Scientist: The target is an HPr family phosphocarrier protein from Paenibacillus: METEVIIHNPLGIHSRPAGAVMKMAALFPCDVRLIKADKEANGKSIVSILALEMNYGDKVVLKTSGEREEEALRQIGAVLSAVFE

The starting design is a 93-residue minibinder: SKEIEELERLFEKAKSPYEKIEIIEEFVKKYGKKLARFLKHLFVSVVLNEFDDIEEKKKVIRKYRDSIGLTKNDKRLFQGKEDAKELIEAFND

Where do they meet?

Colleague: Every structure and binding outcome here is a computed prediction, not an assay result. The target offers a hydrophobic helical patch of Ile46, Val47, Leu50 and Ala51, and a more polar stretch around His14, Ser15 and Arg16. The binder's first two helices cover the patch, while its second and fifth reach Arg16.

Scientist: Taking the starting design as the current lead, is there any binding penalty from the binder edits F11L and Q79M?

Colleague: Yes, a large predicted penalty, with no reliable bound arrangement. Phe11, in the first helix, rests on the target's Ile46 and Val47, whereas loop residue Gln79 only grazes Arg16. The smaller leucine may cover the patch poorly, though the edits aren't separated.

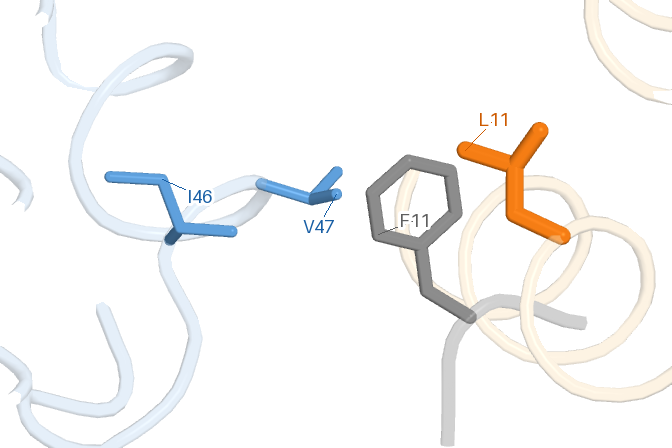
F11L beside target Ile46 and Val47, with the old side chain gray, the new one orange and target residues blue. Here and below, any dashes link polar atoms that lie close in one sampled model; the text goes by what most predictions agree on, which may be fewer bonds.

Scientist: Are V44Q and A84Y favourable or unfavourable?

Colleague: Strongly unfavourable in the prediction, which finds no convincing pose. Val44 in the second helix and Ala84 in the fifth merely brush the target's Ser15 and Arg16, respectively. Larger side chains might crowd the interface, but such faint contacts don't explain the result.

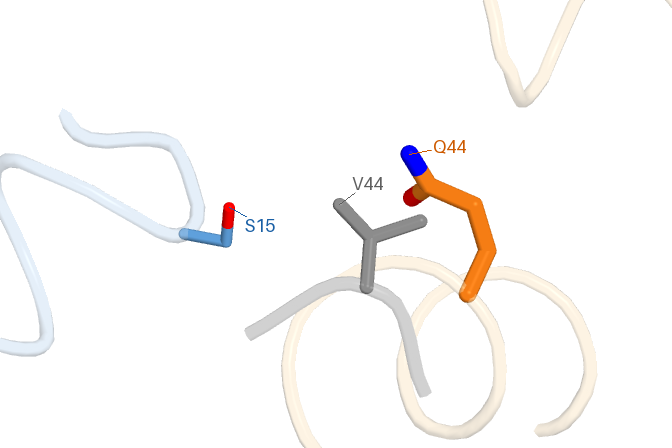
V44Q near target Ser15.

Scientist: Do L7V and S45D weaken the interaction?

Colleague: Yes, the modelled interaction weakens sharply and the pose becomes uncertain. The binder's Leu7 lies against target Val47, and valine has less reach. The binder's Ser45 hydrogen-bonds to the backbone of target Ser15 and touches Ile46, so aspartate could bury a charge beside a hydrophobic surface.

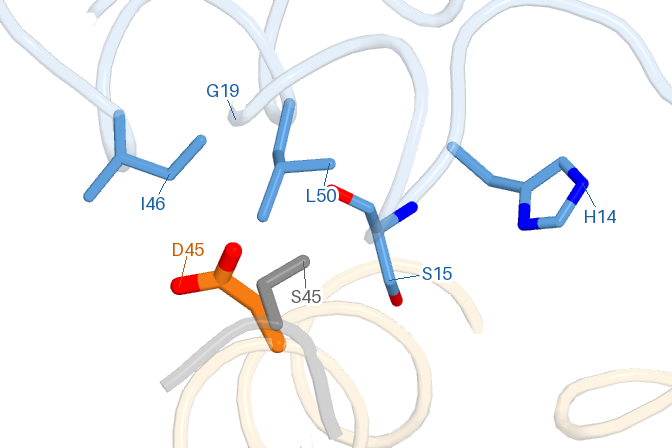
S45D among target His14, Ser15, Gly19, Ile46 and Leu50.

Scientist: Do L7I and F38Y compromise binding relative to the current lead?

Colleague: No, predicted binding roughly matches it, so the lead stays. Ile7 still meets the target's Val47. In the second helix, Tyr38 keeps phenylalanine's packing on target Leu50 and Ala51 and adds a hydrogen bond to the Val47 backbone. Lost packing elsewhere, including binder Leu42 against Ile46, may offset that gain.

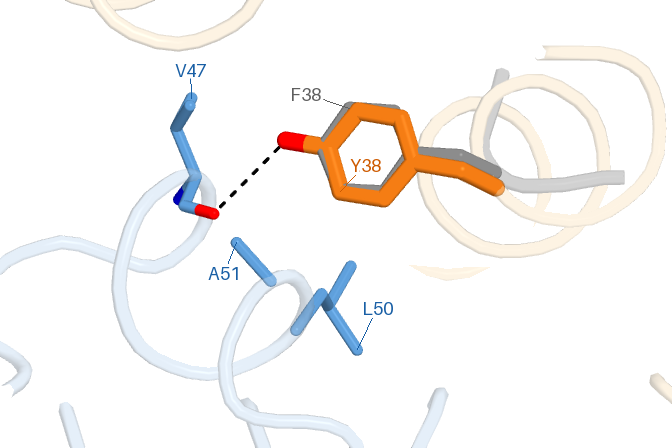
F38Y with target Val47, Leu50 and Ala51.

Scientist: Do L7Y and V44I hurt binding?

Colleague: Yes, they are predicted to hurt it badly, leaving no dependable pose. Tyrosine may be too bulky for Leu7's place against the target's Val47. Isoleucine also enlarges position 44, near target Ser15, so either edit could be responsible.

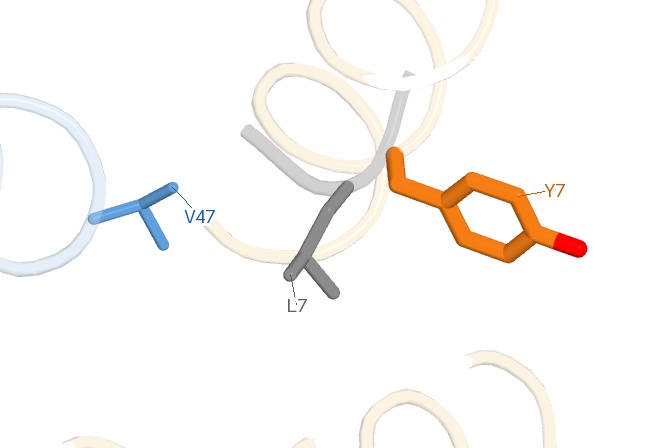
L7Y next to target Val47.

Scientist: Do N49D, K81A and E82G render the binder less effective?

Colleague: Yes, far less effective as modelled, with no trustworthy placement. Asn49, in the second helix, hydrogen-bonds to the target's Ser15 backbone and contacts Gly19 and Lys23; aspartate lacks its side-chain donor. Alanine removes Lys81's salt bridge to target Glu85. Glu82 hardly reaches Arg16, but glycine could loosen the fifth helix.

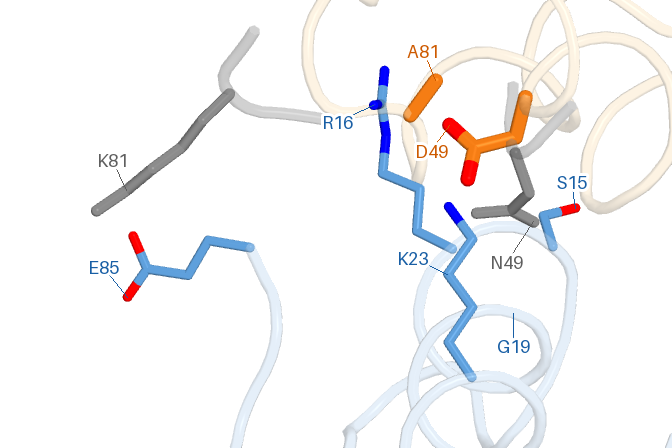
N49D and K81A laid onto the earlier pose, with target Ser15, Arg16, Gly19, Lys23 and Glu85.

Scientist: Is there a penalty from L7I, E8Q and E82M?

Colleague: Yes, a clear predicted penalty. Ile7 and Gln8 both touch the target's Val47, but Glu8's hydrogen bond to target Ser45 disappears, as does the binder's Ser45 bond to Ser15. Met82 makes no lasting contact. Since L7I was tolerated earlier, I suspect the lost carboxylate, a stronger hydrogen-bond acceptor than an amide.

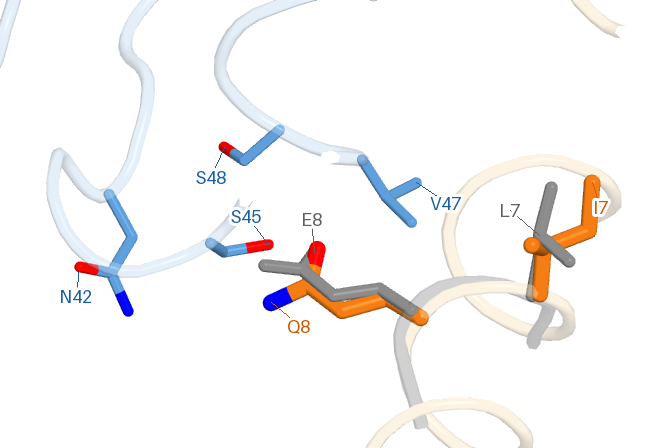
E8Q and L7I near target Asn42, Ser45, Val47 and Ser48.

Scientist: Would you call E8R and F38K favourable or unfavourable?

Colleague: Very unfavourable, by prediction, and no clear pose emerges. Arginine replaces the acceptor facing the target's Ser45 with a long, positive donor. Lysine puts a charge where Phe38's ring covers target Leu50 and Ala51. Either mismatch could suffice.

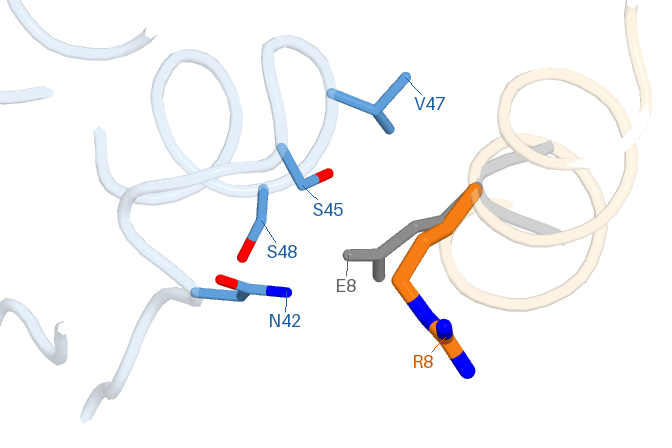
E8R laid onto the earlier pose, with target Asn42, Ser45, Val47 and Ser48.

Scientist: Is the interaction weakened by L42Y and G80E?

Colleague: Yes, greatly, in a prediction that can't place the binder reliably. Leu42 nestles among the target's Ile46, Val47 and Leu50, where tyrosine may not fit. Gly80 only skims target Arg16 and Glu85, but replacing it could restrict its loop.

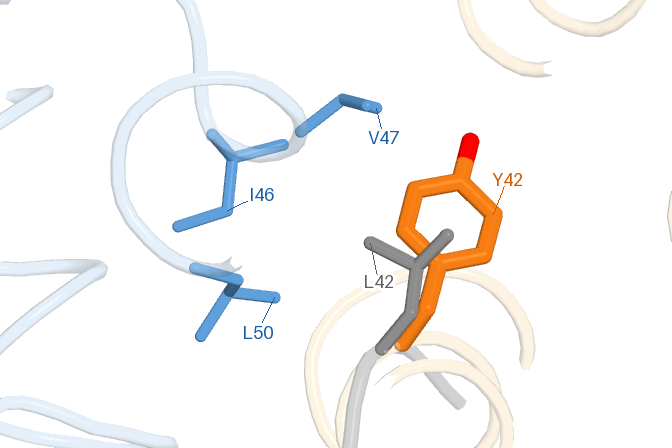
L42Y against target Ile46, Val47 and Leu50.

Scientist: Do E8Y, S45K and D83Q compromise binding against the current lead?

Colleague: Yes, severely as computed, with the pose left unresolved. Tyrosine removes the carboxylate bonded to the target's Ser45, lysine brings length and charge between target Ser15 and Ile46, and glutamine gives up Asp83's salt bridge to Arg16. This trial can't apportion the blame.

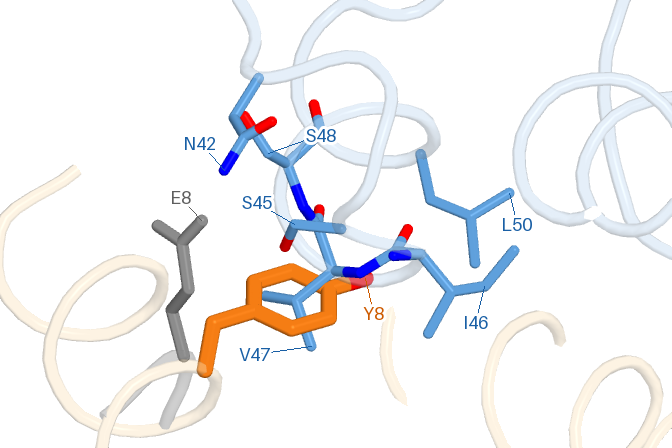
E8Y laid onto the earlier pose, with target Asn42, Ser45, Ile46, Val47, Ser48 and Leu50.

Scientist: Is binding hurt by L77I and E82L?

Colleague: No, predicted binding is essentially unchanged, and the starting design remains the current lead. In the fourth helix, Ile77 loses leucine's faint touch on the target's Ser15, while Leu82 grazes Arg16 as glutamate did. The binder's Ser45 switches its bond from Ser15's backbone to its side chain. Both edited positions seem peripheral here.

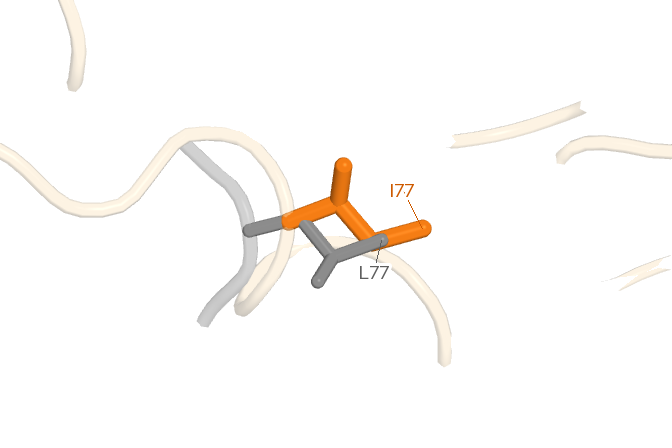
L77I, with no target residue close enough to be drawn.

Scientist: Do L7K and E8S make the binder less effective?

Colleague: Yes, much less, according to a prediction with no credible pose. Lysine brings charge to Leu7's hydrophobic contact with the target's Val47. Serine can hydrogen-bond, but it is uncharged and may be too short to reach target Ser45 as Glu8 does.

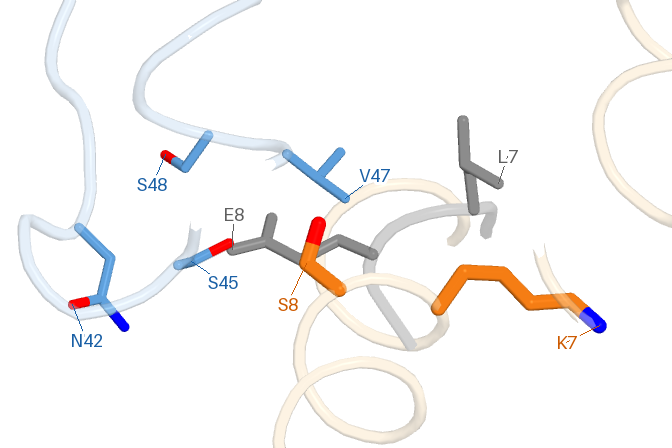
E8S and L7K near target Asn42, Ser45, Val47 and Ser48.

Scientist: Any binding penalty from H41M and S45A?

Colleague: None; they bring a predicted gain, and this becomes the current lead. In the second helix, Met41 keeps histidine's packing on the target's His14 and adds a backbone hydrogen bond to Ser15. Ala45 gives up serine's hydrogen bond but fits against Ser15 and Ile46, while binder Asn49 also loses its Ser15 bond. Given the aspartate and lysine trials, position 45 may mainly need to be small and uncharged, though the credit here is shared.

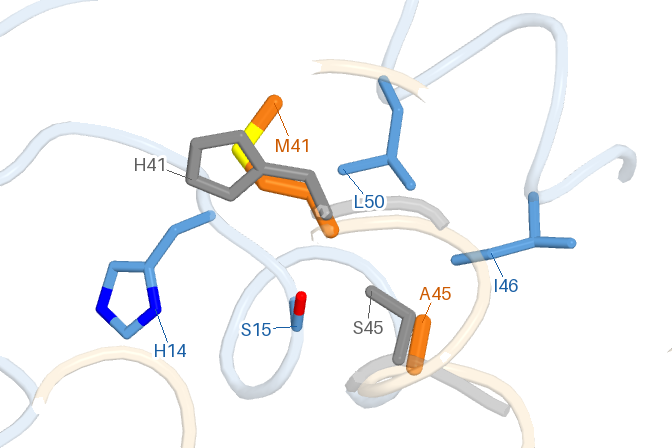
S45A and H41M with target His14, Ser15, Ile46 and Leu50.

Scientist: Are L48F and D83S favourable or unfavourable?

Colleague: Neither; they look neutral in the prediction and aren't kept. Phe48, in the second helix, loses leucine's packing on the target's Arg16. Ser83 loses the salt bridge to it, and binder Phe78's backbone bond to it goes too. Those contacts appear dispensable, perhaps because an exposed arginine is readily satisfied by water.

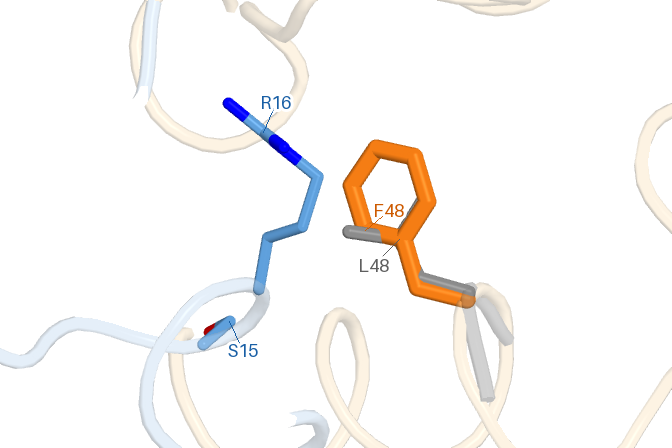
L48F near target Ser15 and Arg16.

Scientist: Do L48V, L77F and E82K weaken the interaction?

Colleague: No, it is predicted to tighten, making this the current lead. Val48 still leans on the target's Arg16, Phe77 only brushes Ser15, and Lys82 has no persistent contact, so the edited residues explain little. Elsewhere, binder Asn49 regains its bond to the Ser15 backbone and Gln79 meets target Leu11, while Met41, Val44 and Ala45 lose contacts with Ser15. The benefit may be indirect.

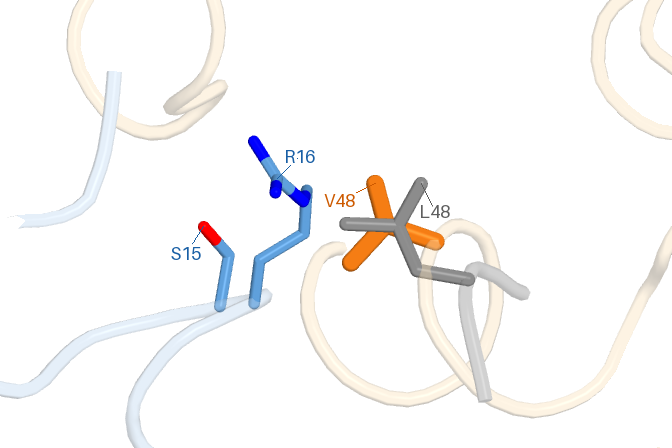
L48V beside target Ser15 and Arg16.

Scientist: Do E8D and E86I compromise binding relative to that lead?

Colleague: No, they improve predicted binding, and this variant takes over as the current lead. Asp8 keeps the hydrogen bond to the target's Ser45 and the contact with Val47, using a shorter, less flexible carboxylate side chain. Position 86, in the fifth helix, has no steady contact before or after. Binder Gln79 shifts from target Leu11 and His14 to pack on Arg16 and hydrogen-bond to Asn9 and the Phe84 backbone. That may contribute, but neither edit is isolated.

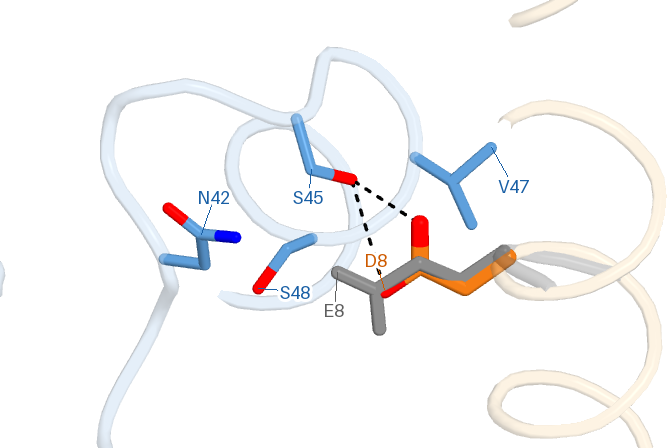
E8D with target Asn42, Ser45, Val47 and Ser48.

Scientist: Do D8E, F77A and Q79L hurt binding?

Colleague: Yes, predicted binding plainly suffers, so they are dropped. Glu8 still bonds to the target's Ser45, but Ala77 loses the backbone hydrogen bond Phe77 now makes to His14. Leucine cannot reproduce Gln79's side-chain bonds to target Asn9 and Phe84, and also loses its hold on Ser15, Arg16 and Pro17. The loop's detachment seems the likeliest cause.

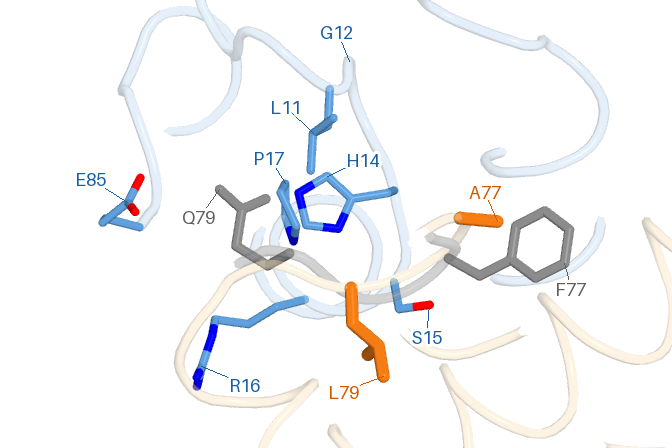
Q79L and F77A among target Leu11, Gly12, His14, Ser15, Arg16, Pro17 and Glu85.

Scientist: Do L42P and V44A leave the binder less effective?

Colleague: Yes, far less effective in the model, and the lead stands. Pro42 keeps leucine's contact with the target's Leu50 but loses Val47, while Ala44 grazes Ser15 as valine did. Binder Asn49 lets go of target Gly19 and Lys23, and Gln79 loses its Ser15 bond. Proline lacks a backbone NH and probably distorts the second helix.

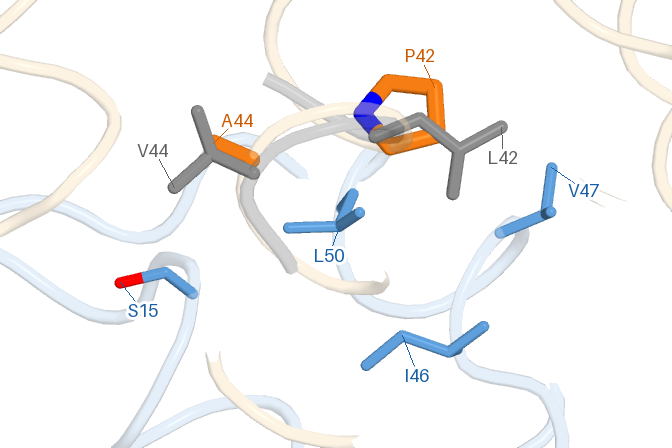
L42P and V44A with target Ser15, Ile46, Val47 and Leu50.

Scientist: Is there a penalty from K57I and F77N?

Colleague: Yes, a distinct predicted penalty, so neither is kept. Position 57, in the third helix, stays clear of the target. Asn77 loses Phe77's backbone bond to target His14, and binder Gln79 slips from Arg16 and Phe84 toward Leu11 and Gly12. As with alanine, losing the ring may unsettle the neighbouring loop, though neither substitution appears alone.

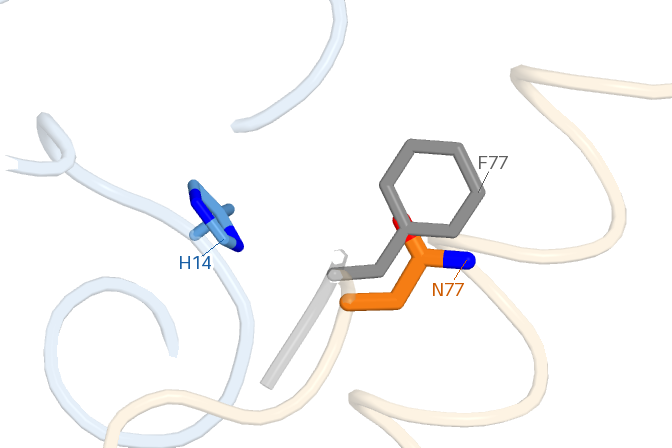
F77N near target His14.

Scientist: Which design comes out best overall?

Colleague: The current lead, carrying E8D, H41M, S45A, L48V, L77F, E82K and E86I. It has a confidently modelled interface and is predicted to bind far better than the start: SKEIEELDRLFEKAKSPYEKIEIIEEFVKKYGKKLARFLKMLFVAVVVNEFDDIEEKKKVIRKYRDSIGLTKNDKRFFQGKKDAKILIEAFND

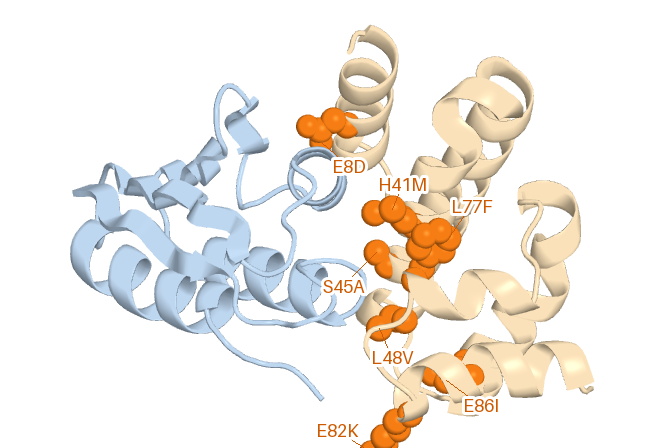
The final complex, with the target pale blue, the binder pale orange and side chains that differ from the start as orange spheres.

Scientist: So what does this target want from a binder?

Colleague: The predictions favour hydrophobic cover for its Ile46, Val47, Leu50 and Ala51: leucine or isoleucine at binder position 7, phenylalanine at 11, an aromatic ring at 38 and leucine at 42. They favour a carboxylate at 8 facing target Ser45, and a small, uncharged residue at 45. On the polar side, they favour binder Asn49 against the Ser15 backbone and Gln79 reaching Asn9 and Phe84, possibly supported by Phe77. Asp83's salt bridge to Arg16 looks optional.

Since the edits come in groups, the cautions are inferences: avoid charge at binder positions 7, 38 and 45, tyrosine at 7 or 42, proline in the second helix, and losing the carboxylate at 8 or the amides at 49 and 79.